# Side-chain swaps at an antibody interface with a bacterial monooxygenase

An arginine projects from a helix of the target, an antibiotic biosynthesis monooxygenase from the Terrabacteria group, and meets the backbone of both chains of an antibody Fv. Around it lie other charged helical residues, a proline-rich stretch and a short strand.

Target sequence: MVIEIAVITIVPGQEKDFEVAFEKARAYLAASPGCLSYQLTRCIEHPTRYVLRNEWATLADHTEVFRGSDAYQAYRDLVYPYYGAPPDVLHYHDVG

Starting Fv sequence: VH: EVQLVESGGGLVQPGGSLRLSCAASGLTLSKYYMRWVRQAPGKGLEWVSLIIKDGKTFYADSVKGRFIISRHNSKNILYLQMNSLRAEDTAVYFCARDGKRGYLDVWGQGTAVTVSA VL: DIQLTQSPSFLSASVGDRVTITCRASQGIIYDLAWYQQKPGRAPKLLIYAADKLQSGVPSRFSGSGSGTVFTLTISSLQPEDFATYYCQQYYGLRITFGQGTKLEIK

Backbone model:
């Protein structure tokens, strides 16, 4: 099990539209092989900053299977227009 | 079979305006993300503008507020309206098709814009 | 924006040589990197996408590798038609950027 942390910065003023777009986009995560969970959070201190925390069965389930799929392209088309900066995406092991 | 042909470049004075056109054949522009990319003489490639499938537009900071990307779906033509032109806007301007993921698989031959007094 | 730095900026080589060009990104971009070839007076031509996938119609002597922040373009046996300028380009977000280019000249 691998944890994906995506730090996302949204164009100021587009936060609600992004959240609405993500409601549609989450279906592509939920349906992806190896996606165990997903959670979108909004930073209290910096309201344009979000963290998407996803759990994947393997790293390849995210980086190869999901990112190489038509579902990913549909996901990207829905949410990337709202990004004010490139997302910062890293993967982590649970250390207990 | 897929072609992009730019036109409308030329010589213009600083502060002037110019509209570039990109005629597409063998593809429907509204199905793709479309971009303008420019290249100043002796320099590298610089992204200028993007229009996505639903018509939302994006700009490099150096041109934001001065340039307007648009398209005419029935004519299948992409436009770049360039206002308040500066010497540093002197370049060859390319239109390009953004494939599925953001790499540019089809390019036009470019149209030259020179901004000088 | 994500900065891409190519090395070397200039390379002189002979026909038949193996050459490599490096592209370094200012942040991780997984494998969202493309390589282009451009000859004087011509539009760029896509060579490689997704770091290592060869575009249709591109000779197999071209190959790409890398992930994260460091990427390479390799020409295994340089041909006369390969003397050109080469650019890397990231497409990790919608605001794409290009490397400064590597000019490859005949020795």
């Amino acid at each position: 099990m691998v944890i994906e942390i995506a730090v996302i910065t949204i164009v100021p003023g587009q936060e609600k539209d992004f959240e609405v777009a993500f409601e549609k986009a989450r279906a592509y995560l939920a349906a992806s092989p190896g996606c165990l969970s997903y959670q979108l959070t909004r930073c209290i201190e910096h309201p344009t900053r979000y963290v998407l925390r996803n759990e994947w069965a393997t790293l390849a389930d995210h980086t190869e299977v999901f990112r190489g799929s038509d579902a990913y392209q549909a996901y990207r088309d829905l949410v990337y227009p709202y990004y004010g900066a490139p997302p910062d995406v890293l993967h982590y092991h649970d250390v207990g | 079979e897929v072609q992009l042909v730019e036109s409308g470049g030329g010589l213009v004075q600083p502060g002037g305006s110019l509209r570039l056109s990109c005629a597409a054949s063998g593809l429907t522009l509204s199905k793709y993300y479309m971009r303008w990319v420019r290249q100043a003489p002796g320099k590298g490639l610089e992204w200028v503008s993007l229009i996505i499938k639903d018509g939302k537009t994006f700009y490099a900071d150096s041109v934001k507020g001065r340039f307007i990307i648009s398209r005419h779906n029935s004519k299948n033509i992409l436009y770049l309206q360039m206002n308040s032109l500066r010497a540093e806007d002197t370049a060859v301007y390319f239109c390009a098709r953004d494939g599925k993921r953001g790499y540019l698989d089809v390019w036009g031959q470019g149209t030259a814009v020179t901004v000088s007094a | 924006d994500i900065q891409l730095t190519q090395s070397p900026s200039f390379l002189s080589a002979s026909v038949g040589d193996r050459v490599t060009i490096t592209c370094r990104a200012s942040q991780g971009i997984i494998y969202d990197l493309a390589w282009y070839q451009q000859k004087p007076g011509r539009a760029p031509k896509l060579l490689i996408y997704a770091a290592d996938k060869l575009q249709s119609g591109v000779p197999s002597r071209f190959s790409g590798s890398g992930s994260g922040t460091v990427f390479t373009l390799t020409i295994s046996s340089l041909q006369p038609e390969d003397f050109a300028t080469y650019y890397c380009q990231q497409y990790y977000g919608l605001r794409i950027t290009f490397g400064q280019g590597t000019k490859l000249e005949i020795k």

All structures and outcomes described here are computed predictions, and none has been confirmed by experiment. Numbering runs sequentially along each chain; antibody residues are marked heavy or light, and unmarked residues belong to the target. Each design is compared with the parent sequence, meaning the best one found up to that point.

## Light Y92R

Light Tyr92, in CDR-L3, rests against Pro87 and Val89 and hydrogen-bonds through its backbone to Arg76. With arginine in its place, the modelled interface deteriorates sharply. No reliable pose emerges, but a positive charge probably suits this nonpolar patch poorly, especially with target arginines nearby.

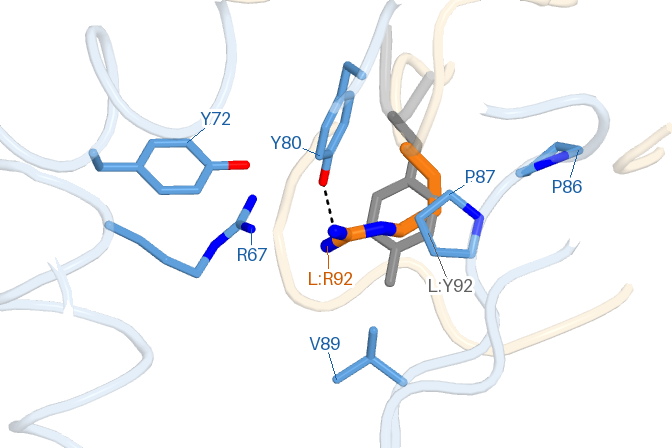
Light Y92R near Arg67, Pro87 and Val89, with the old side chain gray, the new one orange and target residues blue. Dashes in these pictures mark polar contacts in a single prediction; the discussion ignores those that don't recur across predictions.

## Light Y31W

Tryptophan replaces light Tyr31 of CDR-L1, which lies against Thr63 and hydrogen-bonds to its backbone. The design is predicted to bind far more weakly. Its placement is uncertain, so the missing hydroxyl and the bulkier ring are only possible causes.

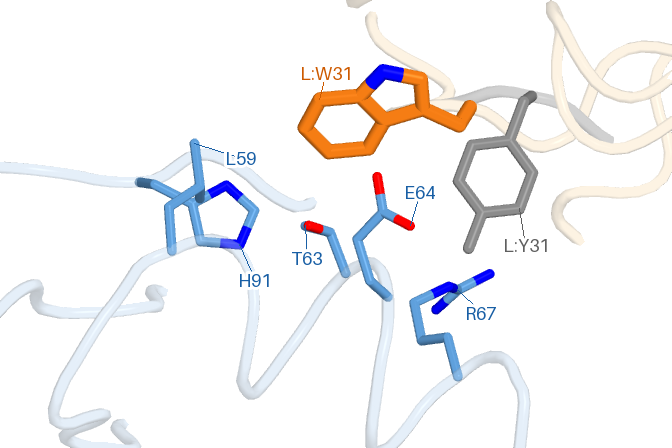
Light Y31W beside Leu59, Thr63, Glu64 and His91.

## Heavy I52L

In CDR-H2, heavy Ile52 sits against Pro81, and this design substitutes its isomer leucine. The swap is predicted to diminish binding. Leucine only grazes the proline; elsewhere, heavy Arg101 gains contact with Arg67 while light Tyr92 loses its backbone bond to Arg76. Isoleucine, branching closer to the backbone, may fit the proline ring better.

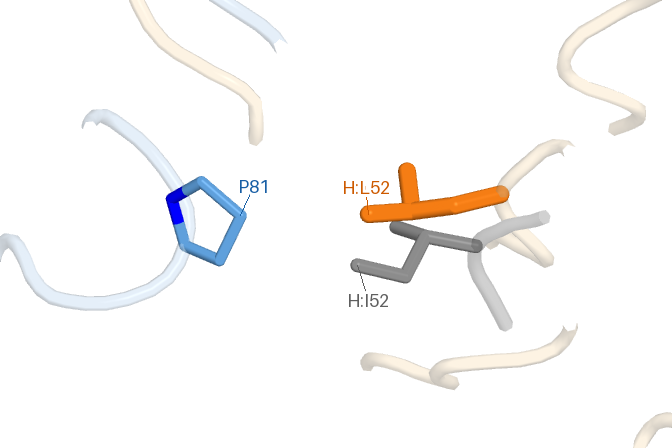
Heavy I52L next to Pro81.

## Heavy R101S

Heavy Arg101 of CDR-H3 lies along Tyr72, hydrogen-bonds to the Arg67 backbone and uses its own backbone to engage Arg76. When it is shortened to serine, the modelled interface improves, and this design becomes the parent sequence.

Serine merely brushes Gln73 and Arg76, and light Tyr31 loses its bond to Thr63, so the contacts do not explain the gain. Removing a positive charge from the neighborhood of Arg67 and Arg76 may outweigh these losses.

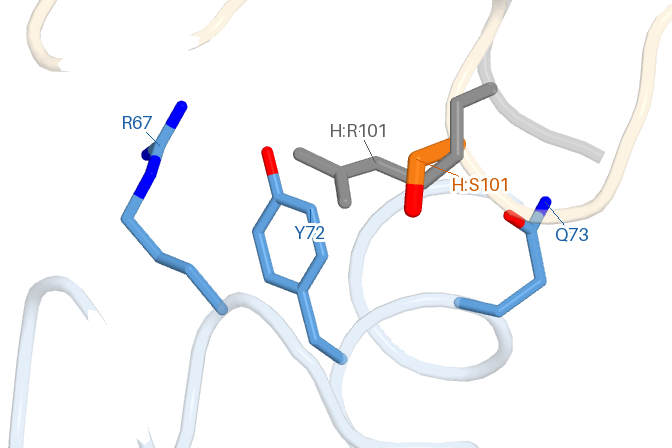
Heavy R101S with Arg67, Tyr72 and Gln73.

## Light Y92K

Lysine replaces light Tyr92, which now hydrogen-bonds to the Val89 backbone in addition to its earlier contacts. This design is predicted to bind more weakly than the parent sequence. Lysine still lies across Pro87 and Val89 but brings its charge close to Arg67, suggesting repulsion, as is also plausible for arginine here. The salt bridge from heavy Lys100 to Asp70 disappears, along with the backbone bond from light Tyr91 to Arg76.

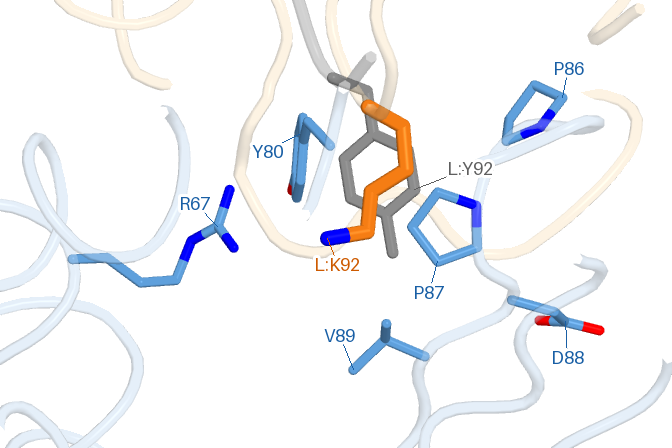
Light Y92K among Arg67, Pro87 and Val89.

## Heavy Y33F

Heavy Tyr33, in CDR-H1, leans on Asp77 and hydrogen-bonds to it. Phenylalanine keeps the ring and omits the hydroxyl, a change predicted to be very harmful. The complex has no dependable pose, but so small a chemical difference points to the hydroxyl's bond with the carboxylate as an important anchor.

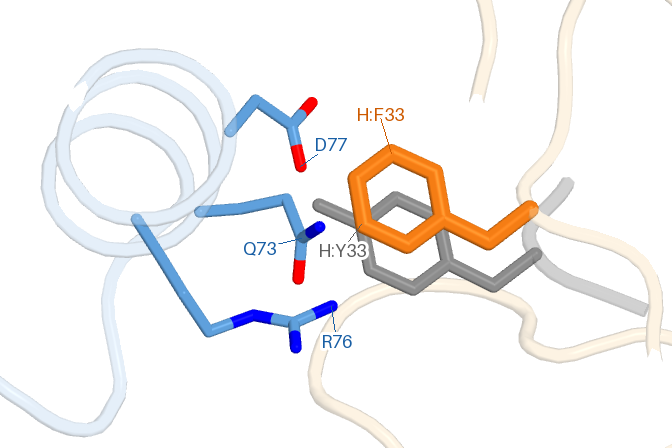
Heavy Y33F near Gln73, Arg76 and Asp77.

## Heavy K100H

Histidine takes the place of heavy Lys100, which forms a salt bridge with Asp70 and a backbone hydrogen bond to Gln73. The modelled interface deteriorates. Histidine makes only glancing contact with Gln73, Arg76 and Asp77, and light Tyr92 loses its backbone bond to Arg76. A shorter, mostly neutral side chain presumably cannot maintain the pairing with Asp70.

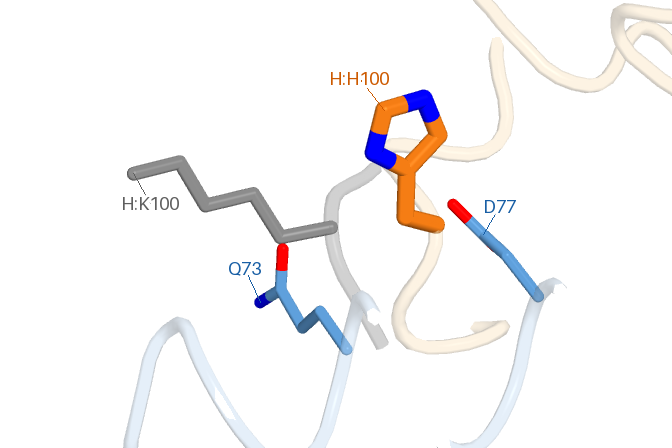
Heavy K100H near Gln73 and Asp77, with the old binder laid onto the new pose.

## Light Y92I

Isoleucine replaces light Tyr92, whose contacts span Arg76, Pro87 and Val89. The swap is predicted to boost binding and joins heavy R101S in the parent sequence.

Isoleucine preserves the backbone bond to Arg76 and the packing against Pro87 and Val89, giving up the hydrogen bond to Val89. Set beside arginine and lysine, it suggests that this patch prefers a compact, nonpolar partner and has no need of an aromatic ring.

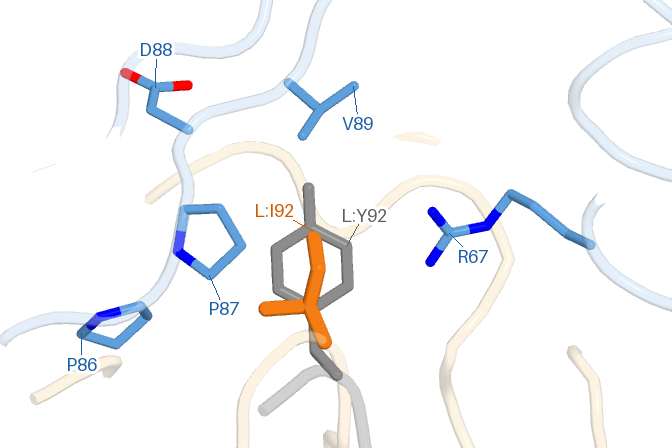
Light Y92I alongside Pro86, Pro87 and Val89.

## Heavy K53T and light I92Y

Heavy Lys53, salt-bridged to Asp77 from CDR-H2, becomes threonine, while light Ile92, against Pro87 and Val89, returns to tyrosine. Together the swaps are predicted to diminish binding greatly, and no trustworthy pose results. The reversal undoes a modelled gain and threonine cannot form a salt bridge, so both may contribute.

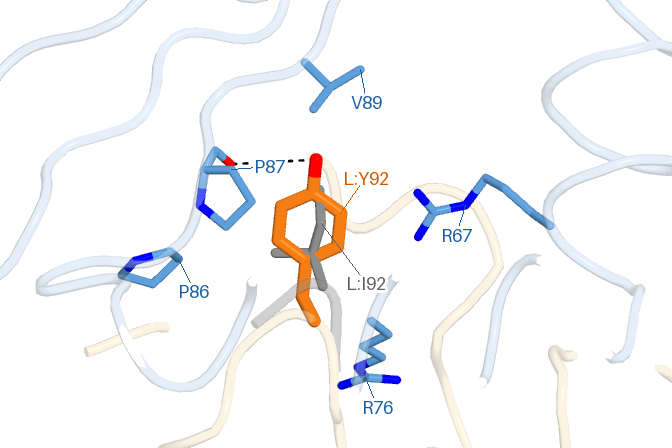
Light I92Y with Arg76, Pro87 and Val89.

## Light I30L and light D32W

In CDR-L1, light Ile30 nestles among Thr63, Arg67, Val89 and His91, and light Asp32 forms a salt bridge with Arg67. They become leucine and tryptophan, respectively. The modelled interface deteriorates severely, leaving the antibody without a well-defined position. Exchanging the partner of Arg67 for a bulky ring is a plausible cause, although the effect of leucine cannot be separated.

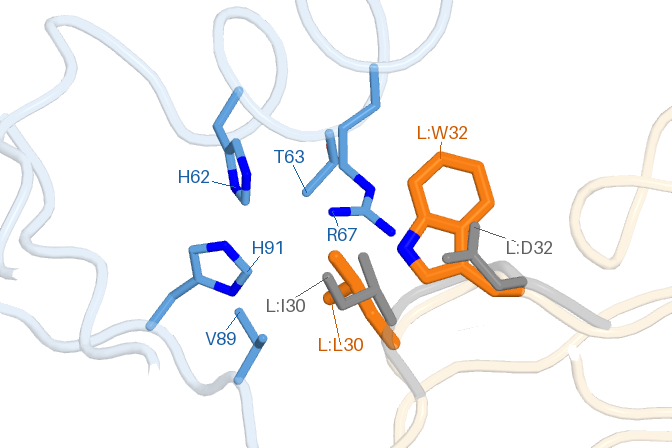
Light I30L and D32W near Thr63, Arg67 and Val89, with the variant laid onto the earlier design's pose.

## Heavy F58Y and light L94K

This design adds a hydroxyl to heavy Phe58, which contacts Pro81, and puts lysine in place of light Leu94, which contacts Tyr80. Much weaker binding is predicted, and the new contacts cannot be assigned reliably. Both swaps add polarity against a largely nonpolar surface, where burying it may be costly; either could be responsible.

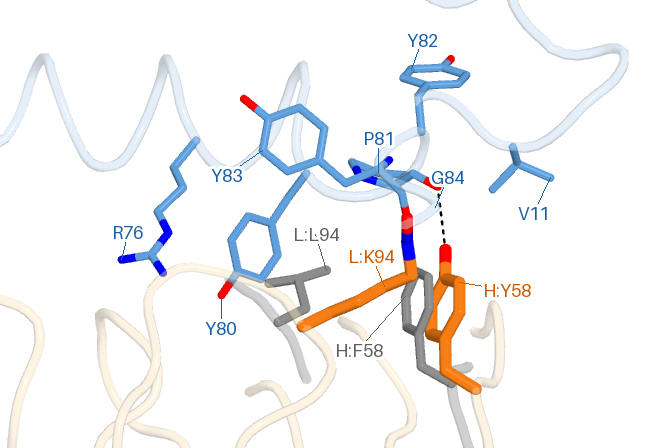
Heavy F58Y and light L94K around Tyr80, Pro81 and Tyr83.

## Heavy Y33M and heavy K100R

Methionine replaces heavy Tyr33, the hydrogen-bond partner of Asp77, and arginine replaces heavy Lys100, which in the current parent sequence only skims Gln73. The combination is predicted to be harmful. Methionine finds no lasting contact, while arginine skims Gln73 much as lysine does. The lost bond to Asp77 seems the likelier cause, though this design does not isolate it.

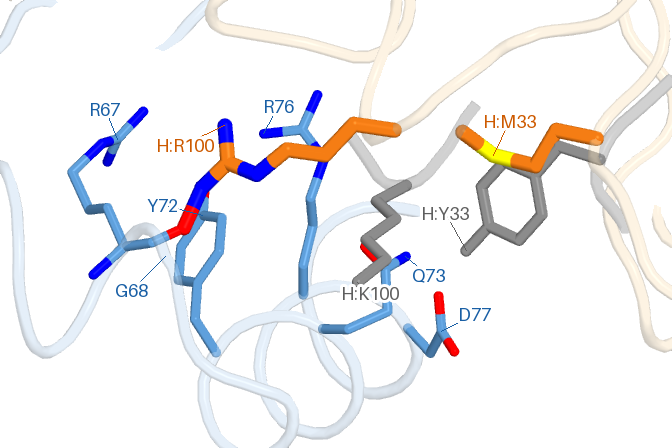
Heavy Y33M and K100R with Gln73, Arg76 and Asp77.

## Light Q27W

Light Gln27 hydrogen-bonds from CDR-L1 to the backbone of Pro87. Swapping it for tryptophan is predicted to diminish binding substantially. The bond is gone, and the ring makes only faint contact with Pro86. Exposed target backbone is probably better served by a flexible amide than by a large, rigid ring.

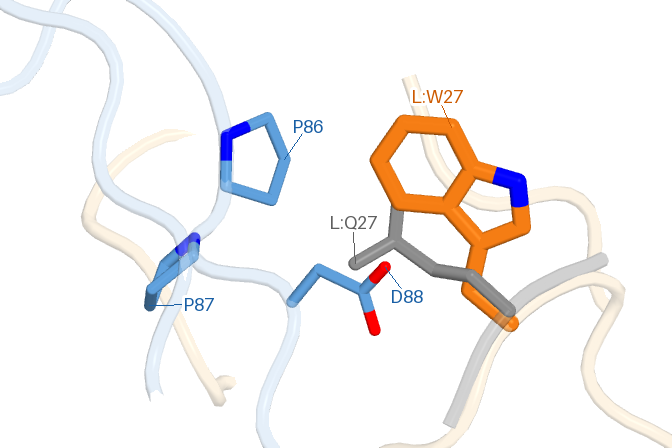
Light Q27W beside Pro86, Pro87 and Asp88.

## Heavy Y33S and heavy K53N

Heavy Tyr33 and heavy Lys53, which hold Asp77 by hydrogen bond and salt bridge, become serine and asparagine. The modelled interface deteriorates markedly. Serine has no stable contact, and asparagine scarcely reaches Asp77. Pro81 meanwhile loses heavy Ile52 and meets heavy Lys56 and light Leu94. Polarity alone seems insufficient here, with reach and charge probably mattering too.

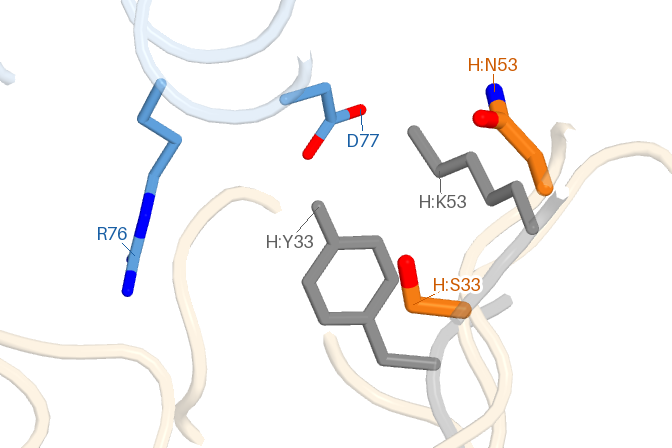
Heavy Y33S and K53N near Arg76 and Asp77.

## Heavy Y33A

Alanine removes both the ring and the hydroxyl that heavy Tyr33 presents to Asp77. The design is predicted to bind far more weakly. Alanine makes no persistent contact, and heavy Ile52 leaves Pro81. New links from heavy Lys100 to the Gly68 backbone and from light Lys53 to Glu64 do not compensate. Every replacement of heavy Tyr33 is consistent with a need for a hydroxyl held at tyrosine's length.

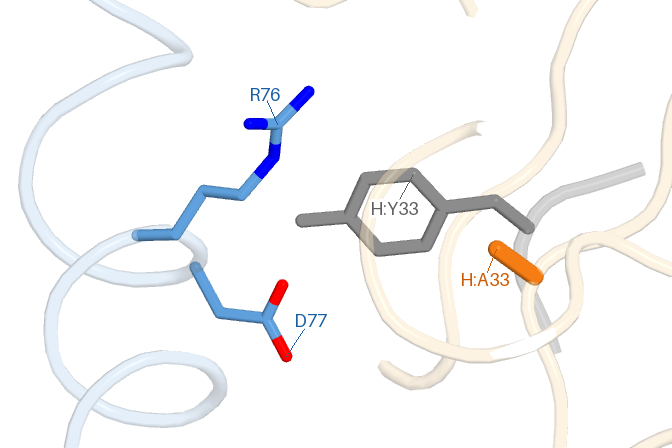
Heavy Y33A with Arg76 and Asp77.

## Light I30G and light R95F

Glycine replaces light Ile30, removing the side chain that touches Thr63, Arg67, Val89 and His91, and phenylalanine replaces light Arg95, which has no consistent target contact. The pair is predicted to be helpful, and both swaps enter the parent sequence.

Light Gly30 forms a backbone-to-backbone hydrogen bond with Val89, while light Phe95 lightly touches Tyr83, Gly84 and Pro86. The light Gly28 backbone now bonds to Asp88, light Gln27 bonds to the Pro86 backbone, and heavy Asp98 gains a salt bridge with Arg76. Heavy Tyr33 loses its packing against Asp77 but keeps the hydrogen bond. Glycine may let CDR-L1 approach the target strand more closely, and removing the arginine may ease repulsion, but neither swap can be credited alone.

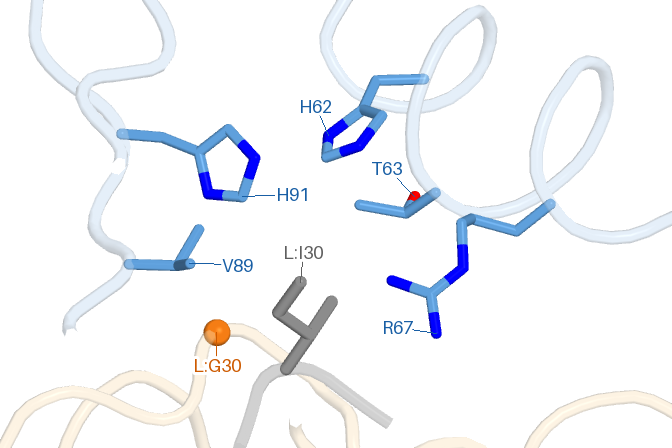
Light I30G among Thr63, Arg67, Val89 and His91.

## Light D32R

Arginine reverses the charge of light Asp32, the salt-bridge partner of Arg67. The swap is predicted to be highly harmful and is not retained. No credible pose is available, but turning an attraction to Arg67 into repulsion is the likely explanation, consistent with the earlier design that puts tryptophan here.

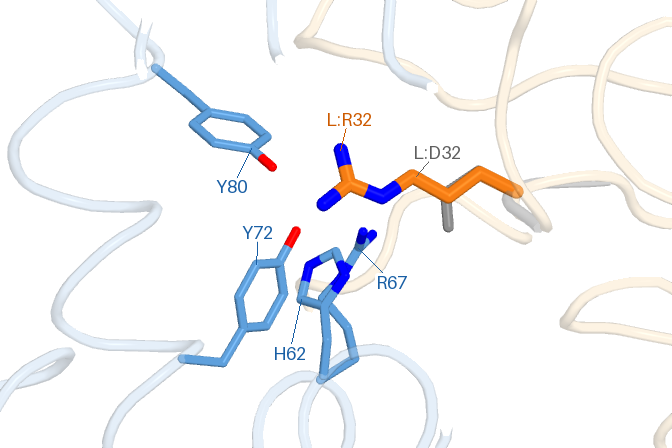
Light D32R near Arg67 and Tyr72, with the variant laid onto the earlier design's pose.

## The resulting sequence and the target's preferences

The best design overall combines heavy R101S with light I30G, Y92I and R95F. Its interface is modelled with confidence, and it is predicted to bind much more tightly than the starting Fv.

Final Fv sequence: VH: EVQLVESGGGLVQPGGSLRLSCAASGLTLSKYYMRWVRQAPGKGLEWVSLIIKDGKTFYADSVKGRFIISRHNSKNILYLQMNSLRAEDTAVYFCARDGKSGYLDVWGQGTAVTVSA VL: DIQLTQSPSFLSASVGDRVTITCRASQGIGYDLAWYQQKPGRAPKLLIYAADKLQSGVPSRFSGSGSGTVFTLTISSLQPEDFATYYCQQYIGLFITFGQGTKLEIK

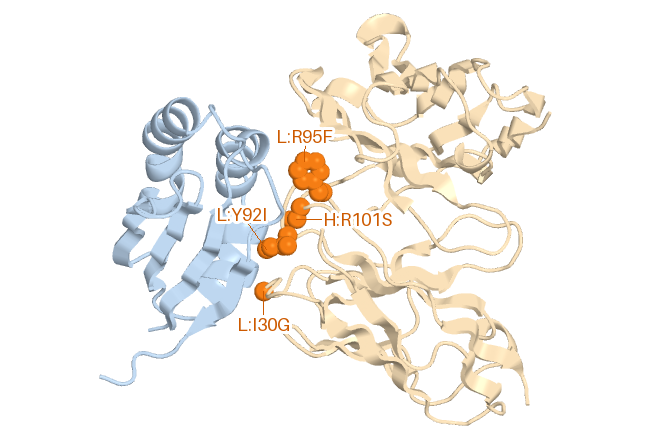
The whole final complex, with the target pale blue, the binder pale orange and the side chains that differ from the start as orange spheres.

Along the helices, the predictions favor specific polar partners: heavy Tyr33 and heavy Lys53 for Asp77, and light Asp32 for Arg67. In the final model, Arg76 pairs with heavy Asp98 and the backbone of heavy Lys100, although the like charge of heavy Arg35 remains close. Small, neutral serine is preferred to arginine at heavy position 101.

Around the prolines, they favor well-fitted nonpolar side chains, with heavy Ile52 and heavy Phe58 on Pro81, light Leu94 on Tyr80, and light Ile92 across Pro86, Pro87 and Val89. The adjoining target backbone takes hydrogen bonds from light Gln27, light Gly28 and light Gly30, the last supported only in combination with light Phe95.

The predictions argue against positive charge at light positions 32 and 92, tryptophan at light positions 27 and 31, and loss of the partners of Asp77. Even conservative swaps at heavy positions 33 and 52 are disfavored, which suggests that reach and shape matter here as much as chemical class.